Side-chain substitutions in a minibinder against the phosphocarrier protein HPr

The starting design is a helical minibinder of 71 residues that rests its second and third helices against an HPr family phosphocarrier protein from Bacillaceae. All structures and binding effects here are model predictions, and experiments might show something different.

Target sequence: MIEKKVTVLLKHGLQARAGSKFVEKASAFNSDINIIKNGRLVVGKSIMGVMTLAVRQGEEIYLTADGTDEQNAIVALETFLLNKE

Starting binder sequence: DNEASAFNGKSYLKLARKFVEELKEGGIKGEEVEDRVQRYVFRMAKLADSDEAFDRFFAELMRLAEEYMNQ

Modelled complex:
């Protein structure tokens, strides 16, 4: 399992289409993916969970990946979260 | 052109209500409700033209789906 603290730089955070794109990207990995904000954990492969967490631009989260492709998942998803577009 | 306006969130609300009514009419229960709701959310996130309209749709859809699952 890898856990990494990420400051979300996405223009709209993890809301609307960015949230949907995150979940789609996370779903392509075999690893279990979770997002933790302020002690609340949501499944990163669940659009309902991710959208409910309401992560905004500039907020810190913990990104976790646990599985055979966990390193690739962390790299890809952190890169996505750090994209200011 | 209900899908083109950021101020026309009511059109998305009607879609959420219709979706849940169709689940009820089809007798969809249990974990299948959550799976169908997530797939519909993916579709509507791609179609939404504003974050506000999507957020209103999502809130109403979740409220109705949770209410149904608790029956």
């Amino acid at each position: 399992m890898i856990e990494k603290k990420v400051t979300v730089l996405l223009k709209h955070g993890l809301q609307a289409r960015a949230g949907s794109k995150f979940v789609e990207k996370a779903s392509a990995f075999n690893s279990d993916i979770n997002i933790i904000k302020n002690g609340r954990l949501v499944v990163g492969k669940s659009i309902m969970g991710v959208m409910t967490l309401a992560v905004r631009q500039g907020e810190e989260i913990y990104l976790t990946a646990d599985g055979t492709d966990e390193q690739n998942a962390i790299v890809a998803l952190e890169t996505f979260l750090l994209n200011k577009e | 052109d209900n899908e083109a306006s950021a101020f026309n969130g009511k059109s998305y609300l009607k879609l959420a209500r219709k979706f849940v009514e169709e689940l009820k009419e089809g007798g969809i229960k249990g974990e299948e409700v959550e799976d169908r709701v997530q797939r519909y959310v993916f579709r509507m996130a791609k179609l939404a033209d504003s974050d506000e309209a999507f957020d209103r749709f999502f809130a109403e859809l979740m409220r109705l789906a949770e209410e149904y699952m608790n029956q």

On helix 2 of the binder, Q38 hydrogen bonds to the backbone of target K45 and I47, and both Q38 and V41 lie against that isoleucine. Further along, binder F42 covers target V23 and E24, while binder K46 forms a salt bridge with the same glutamate. Helix 3 supplies nonpolar contacts: F54 meets target A16 and M51, F58 meets target M48 and M51, and M62 meets target M48. Each variant below changes the binder and is compared with the baseline, meaning the best design up to that point.

1. F42A removes the helix 2 aromatic ring that covers target V23 and E24. The substitution is predicted to be tolerated, and the starting design remains the baseline. The alanine only grazes target S20. Since losing most of the side chain makes so little difference, the ring's contacts probably contribute less than its size would suggest.

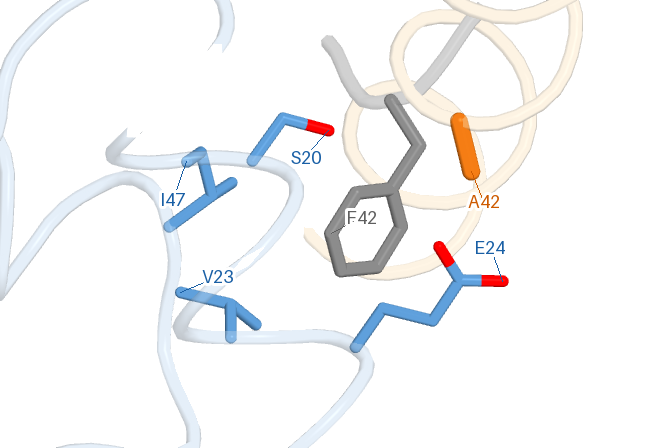
F42A is shown near target S20, V23, E24 and I47, with the old side chain in gray, the new one in orange and target residues in blue. Here and below, any dashes link polar atoms that lie close in one sampled model; the discussion ignores those that don't recur across predictions.

2. F58M puts a methionine on helix 3 in place of the phenylalanine that sits against target M48 and M51. This variant is more likely to bind, by the model, and becomes the baseline. Binder M58 keeps the contact with target M51 and trades M48 for I47. A plausible reason is that a flexible nonpolar chain fits among these target side chains more easily than a rigid ring.

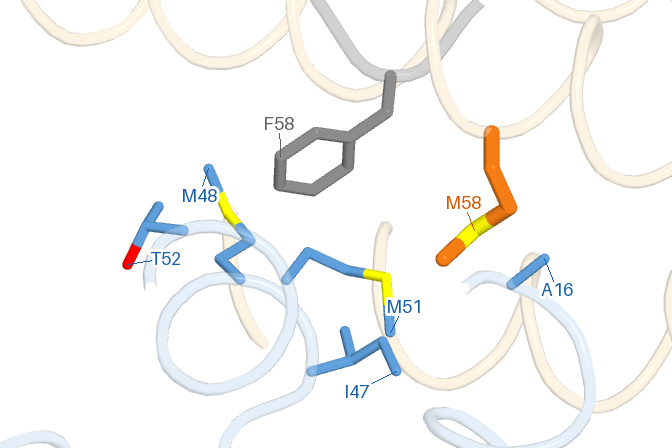
F58M is shown among target A16, I47, M48, M51 and T52.

3. D55N takes the charge off a helix 3 residue that touches target A16, while keeping roughly its shape. Predicted binding is essentially unchanged, so the baseline keeps D55. The asparagine still touches A16, and binder M62 picks up a contact with target I47. The negative charge appears dispensable here, at least when a similar polar group replaces it.

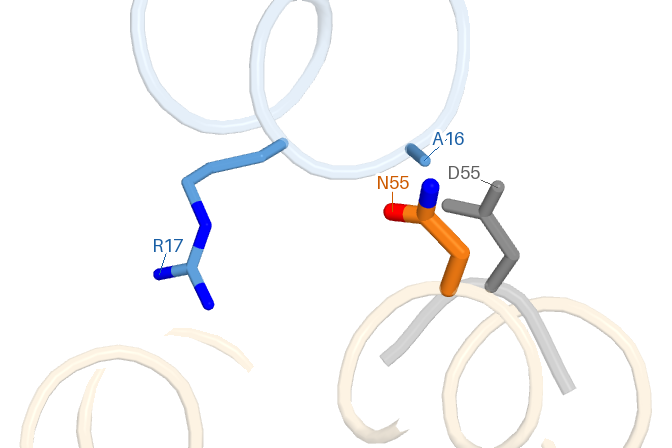
D55N is shown beside target A16 and R17.

4. F54L exchanges an aromatic side chain for a smaller aliphatic one where, in the current baseline, helix 3 leans on target A16 and R17. By the model, the variant is about as likely to bind as before, and it is not carried forward. Leucine reaches the same target residues, and binder M62 again gains target I47. This suggests that a reasonably large nonpolar group can do the ring's job.

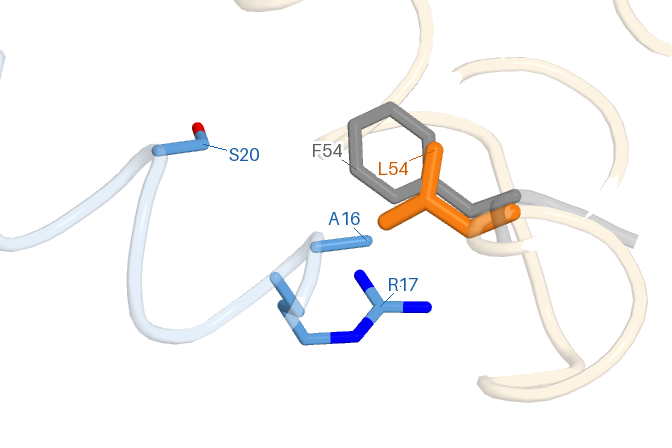
F54L is shown with target A16, R17 and S20.

5. Q38R replaces the glutamine that lies against target I47 and hydrogen bonds to the backbone of K45 and I47. The predicted effect is neutral, leaving the baseline as it is. Arginine stays against I47 but loses those hydrogen bonds. Meanwhile, binder E34 gains a contact with target S46 and a hydrogen bond to the I47 backbone, and binder E66 reaches target M48. These gains may offset the loss, so a neutral result need not mean that the position is unimportant.

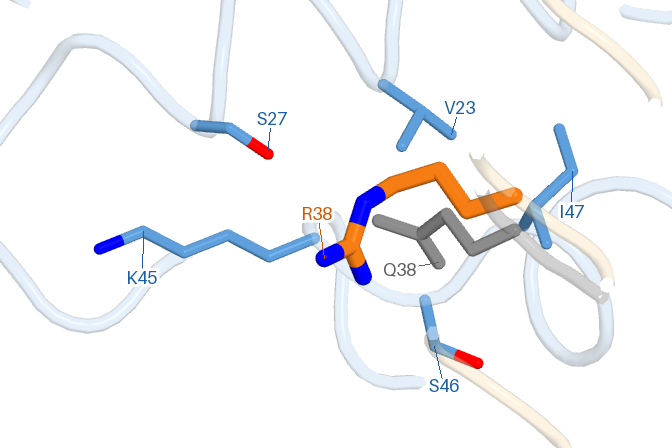
Q38R is shown with target V23, S27, K45, S46 and I47.

6. D55L turns the aspartate next to target A16 into a nonpolar leucine. This is predicted to weaken binding, and D55 stays. The model cannot place the variant reliably on the target, so there are no new contacts to interpret. Because asparagine is tolerated, loss of charge alone is an unlikely cause. The position may prefer a polar group, or may lack room for leucine's bulkier end.

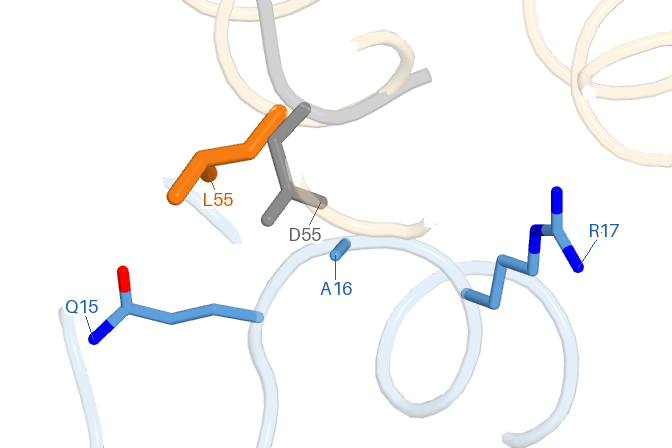
D55L is shown near target Q15, A16 and R17.

7. V41R introduces a long, positively charged side chain on helix 2, where the baseline's valine lightly brushes target S20 and I47. The substitution is predicted to be severely damaging and is dropped. No dependable bound arrangement emerges. The likely difficulty is fitting a large charged group close to the nonpolar I47. Even a residue with light contacts can occupy a space that accepts little extra bulk.

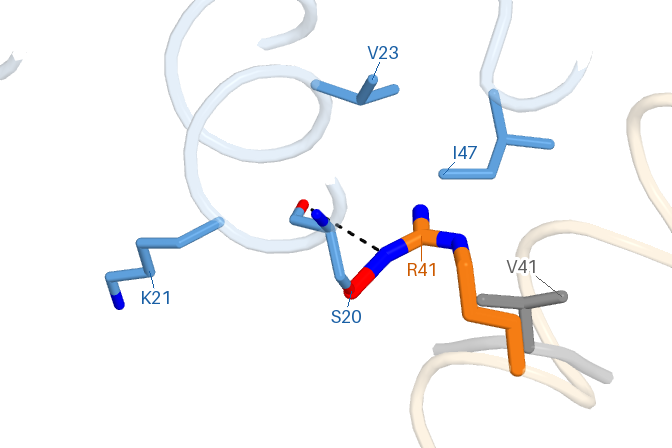
V41R is shown with target S20, K21, V23 and I47.

8. M58E places a glutamate where the binder's methionine nestles against target I47 and M51. By the model, this variant is far less likely to bind, and the baseline retains M58. Its position on the target is too uncertain to read contacts from. Burying a carboxylate among nonpolar side chains would strip away its water without offering a partner for the charge, which probably accounts for the result.

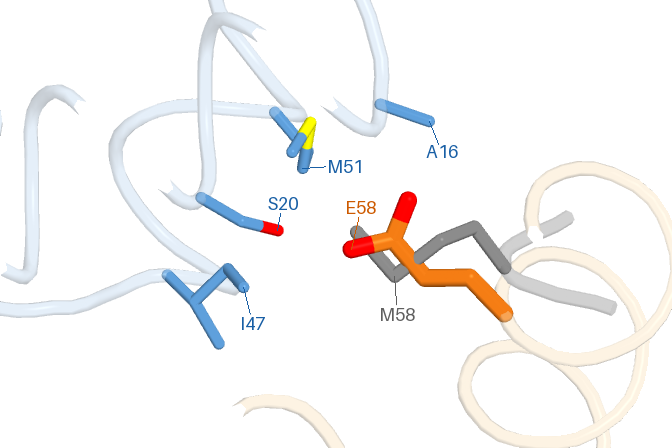
M58E is shown among target A16, S20, I47 and M51.

9. A48Y adds a large aromatic side chain to the binder loop between helices 2 and 3, where alanine makes only glancing contact with target R17. The change is predicted to be tolerated without a clear benefit, and it is not kept. Binder Y48 hydrogen bonds to R17 through its own backbone. That bond does not involve the tyrosine ring, and it appears insufficient to improve the design.

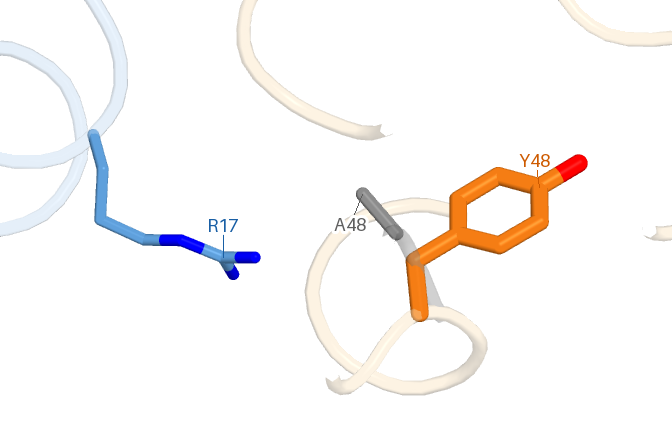
A48Y is shown next to target R17.

10. Q38N shortens by one methylene the amide side chain that touches target I47 and hydrogen bonds to the K45 and I47 backbone. It is predicted to strengthen binding greatly, and the baseline now carries Q38N along with F58M. Asparagine keeps the same partners as glutamine. Elsewhere, binder M62 gains target I47, binder M58 loses it, and binder E34 loses its contact with target M48. These contacts alone do not explain so large a gain. One possibility is that the shorter chain holds its amide in better geometry and gives up less freedom on binding.

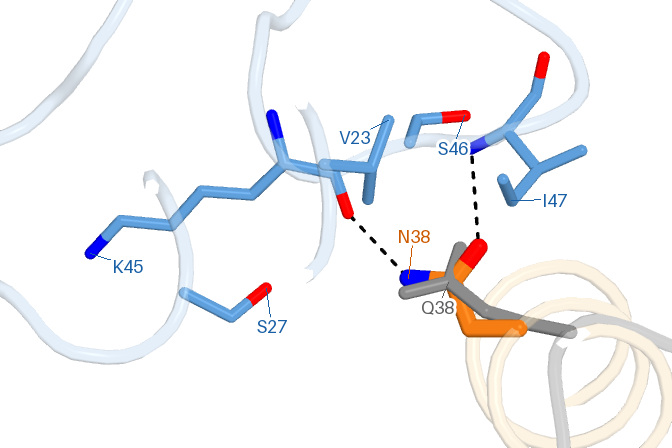
Q38N is shown with target V23, S27, K45, S46 and I47.

11. M58A cuts the methionine, which now touches target A16 and M51, back to a methyl group. The model predicts sharply weakened binding, so M58 is retained. It also finds no trustworthy placement for the variant. Alanine is nonpolar but probably leaves a gap between the two proteins. Taken with the phenylalanine and glutamate results, this suggests that position 58 needs both nonpolar character and enough reach, with methionine the best fit of those tried.

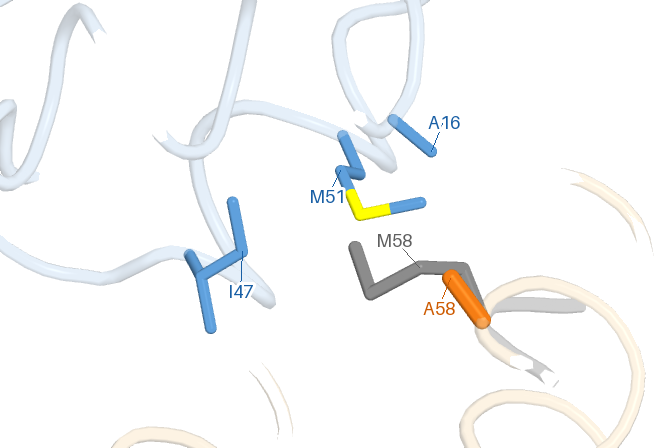
M58A is shown with target A16, I47 and M51.

12. N38V swaps in a branched nonpolar residue for the asparagine that contacts target I47 and bonds to the K45 and I47 backbone. The variant is much less likely to bind, by the model, and N38 stays. The modelled complex is too uncertain to describe. Valine's side chain cannot form hydrogen bonds, so it may cover target backbone groups while leaving them unsatisfied. Arginine also gives up these bonds, but it is polar and flexible, and in that variant binder E34 supplies a replacement bond.

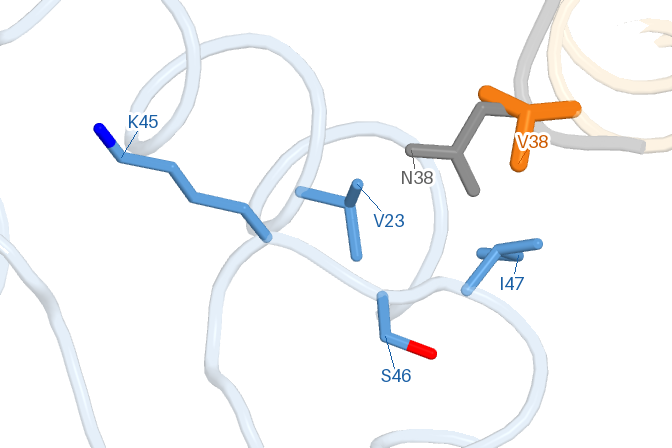
N38V is shown near target V23, K45, S46 and I47.

13. A48I puts isoleucine at the binder loop position whose alanine just skims target R17. This substitution is predicted to be advantageous and joins Q38N and F58M in the baseline. The backbone of binder I48 hydrogen bonds to R17, and binder M58 regains its contact with target I47. Tyrosine makes the same kind of bond without a benefit, so the bond alone cannot explain the difference. Isoleucine branches close to the backbone and may steady the loop in a useful shape, though the contacts do not establish this.

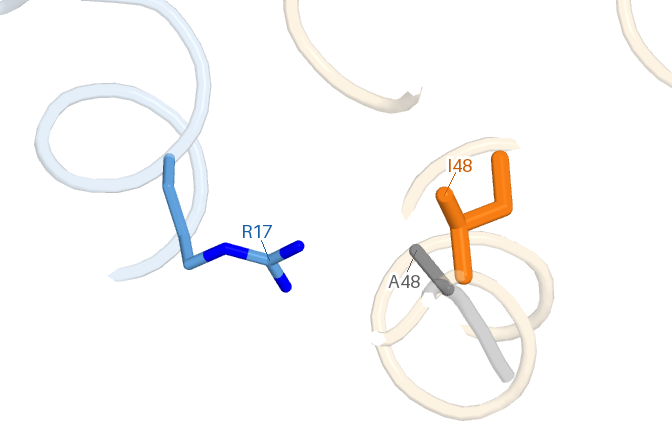
A48I is shown next to target R17.

14. N38D converts the amide that bonds to the backbone of target K45 and I47 into a carboxylate of nearly the same shape. The change is predicted to be highly damaging, and the baseline keeps asparagine. Aspartate lies against target S46 and I47 and bonds to the backbone of I47 and M48, but the K45 bond is gone, as is the contact between binder M58 and target I47. An amide can both donate and accept hydrogen bonds, whereas a carboxylate only accepts them. Losing the donor while bringing a negative charge into the interface is a likely source of the penalty.

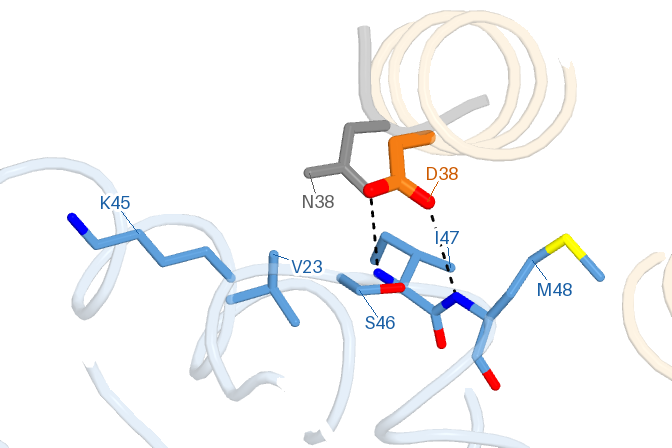
N38D is shown with target V23, K45, S46, I47 and M48.

15. M62K substitutes lysine for the helix 3 methionine that spans target I47, M48 and M51. Binding is predicted to weaken, so the variant is set aside. Lysine touches target M51 and T52 but no longer I47 or M48. Target I47 also gains a contact with binder F42 and loses the one with binder M58. Lysine's hydrocarbon stem can stand in for part of a methionine, but its charged tip probably turns it away from the nonpolar patch.

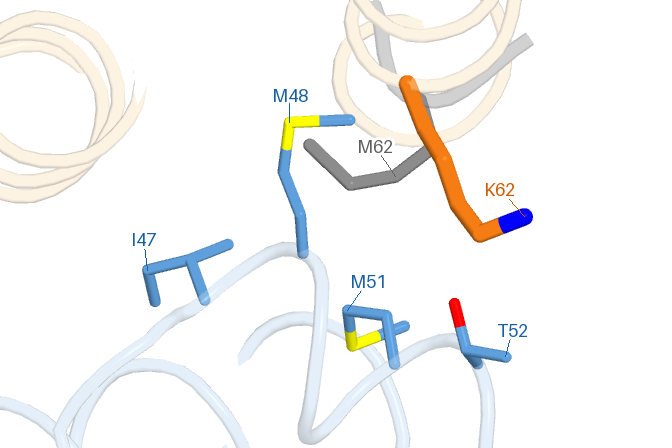
M62K is shown among target I47, M48, M51 and T52.

16. E66T shortens and neutralizes a glutamate near the end of helix 3 that hydrogen bonds to target T52. The model finds the variant neither more nor less likely to bind, and E66 remains. Threonine loses the bond and makes only faint contact with target M48. The T52 bond therefore seems to add little, as is common at the rim of an interface, where water can satisfy both partners.

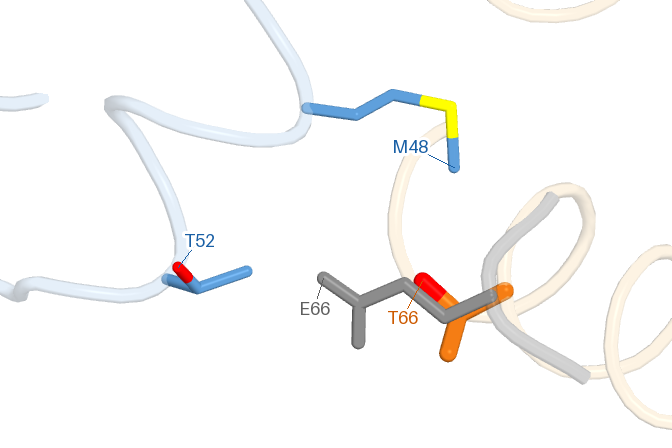
E66T is shown beside target M48 and T52.

17. F54Q puts a polar amide in place of the ring resting on target A16 and R17. This is predicted to weaken binding substantially, and the baseline is unchanged. Glutamine keeps the R17 contact but loses A16, while target I47 gains binder F42 and loses binder M58. Leucine, tolerated in an earlier baseline, touches both A16 and R17. The comparison suggests that what matters at position 54 is nonpolar cover over A16.

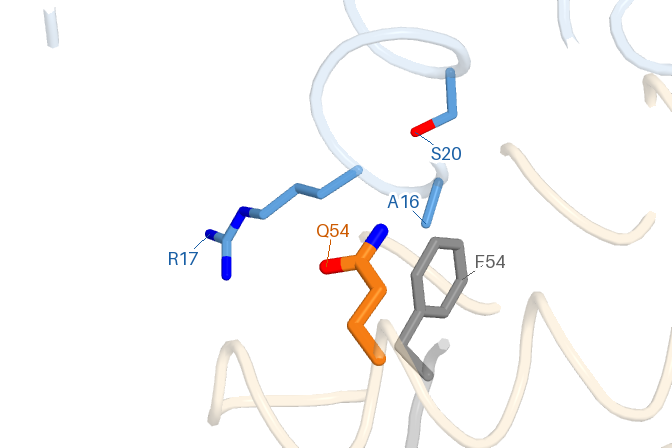
F54Q is shown with target A16, R17 and S20.

The best design overall is variant 13, which carries Q38N, A48I and F58M. By the model, it is far more likely to bind than the starting design, and its interface is predicted with confidence.

Final binder sequence: DNEASAFNGKSYLKLARKFVEELKEGGIKGEEVEDRVNRYVFRMAKLIDSDEAFDRFMAELMRLAEEYMNQ

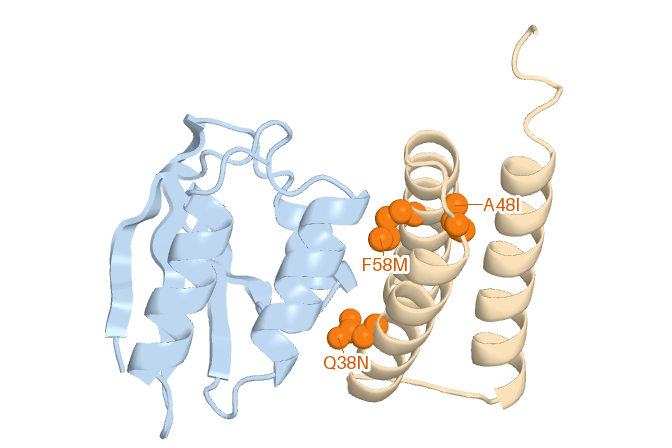
The final complex is shown with the target in pale blue, the binder in pale orange and the side chains changed by Q38N, A48I and F58M as orange spheres.

Against this target, the predictions favor a binder that covers the nonpolar surface formed by A16, I47, M48 and M51. Methionine suits binder positions 58 and 62, while position 54 takes a sizeable nonpolar residue, either phenylalanine or leucine. Beside that patch, they favor a short neutral amide, asparagine, at binder position 38 to hydrogen bond with the backbone of target K45 and I47, with a compact valine nearby at position 41. Isoleucine is the preferred residue of those tried at binder position 48. In the final model, target R17 meets the backbone of binder A45 and I48 and forms a salt bridge with binder D51, although no variant tests positions 45 or 51.

The ring of binder F42, the charge of D55 and the hydrogen bond from E66 each appear dispensable. The predictions argue against a negative charge or a very small side chain at binder position 58, lysine at 62, a bulky charged residue at 41, polar glutamine at 54, leucine in place of a polar residue at 55, and either valine or aspartate in place of the amide at 38.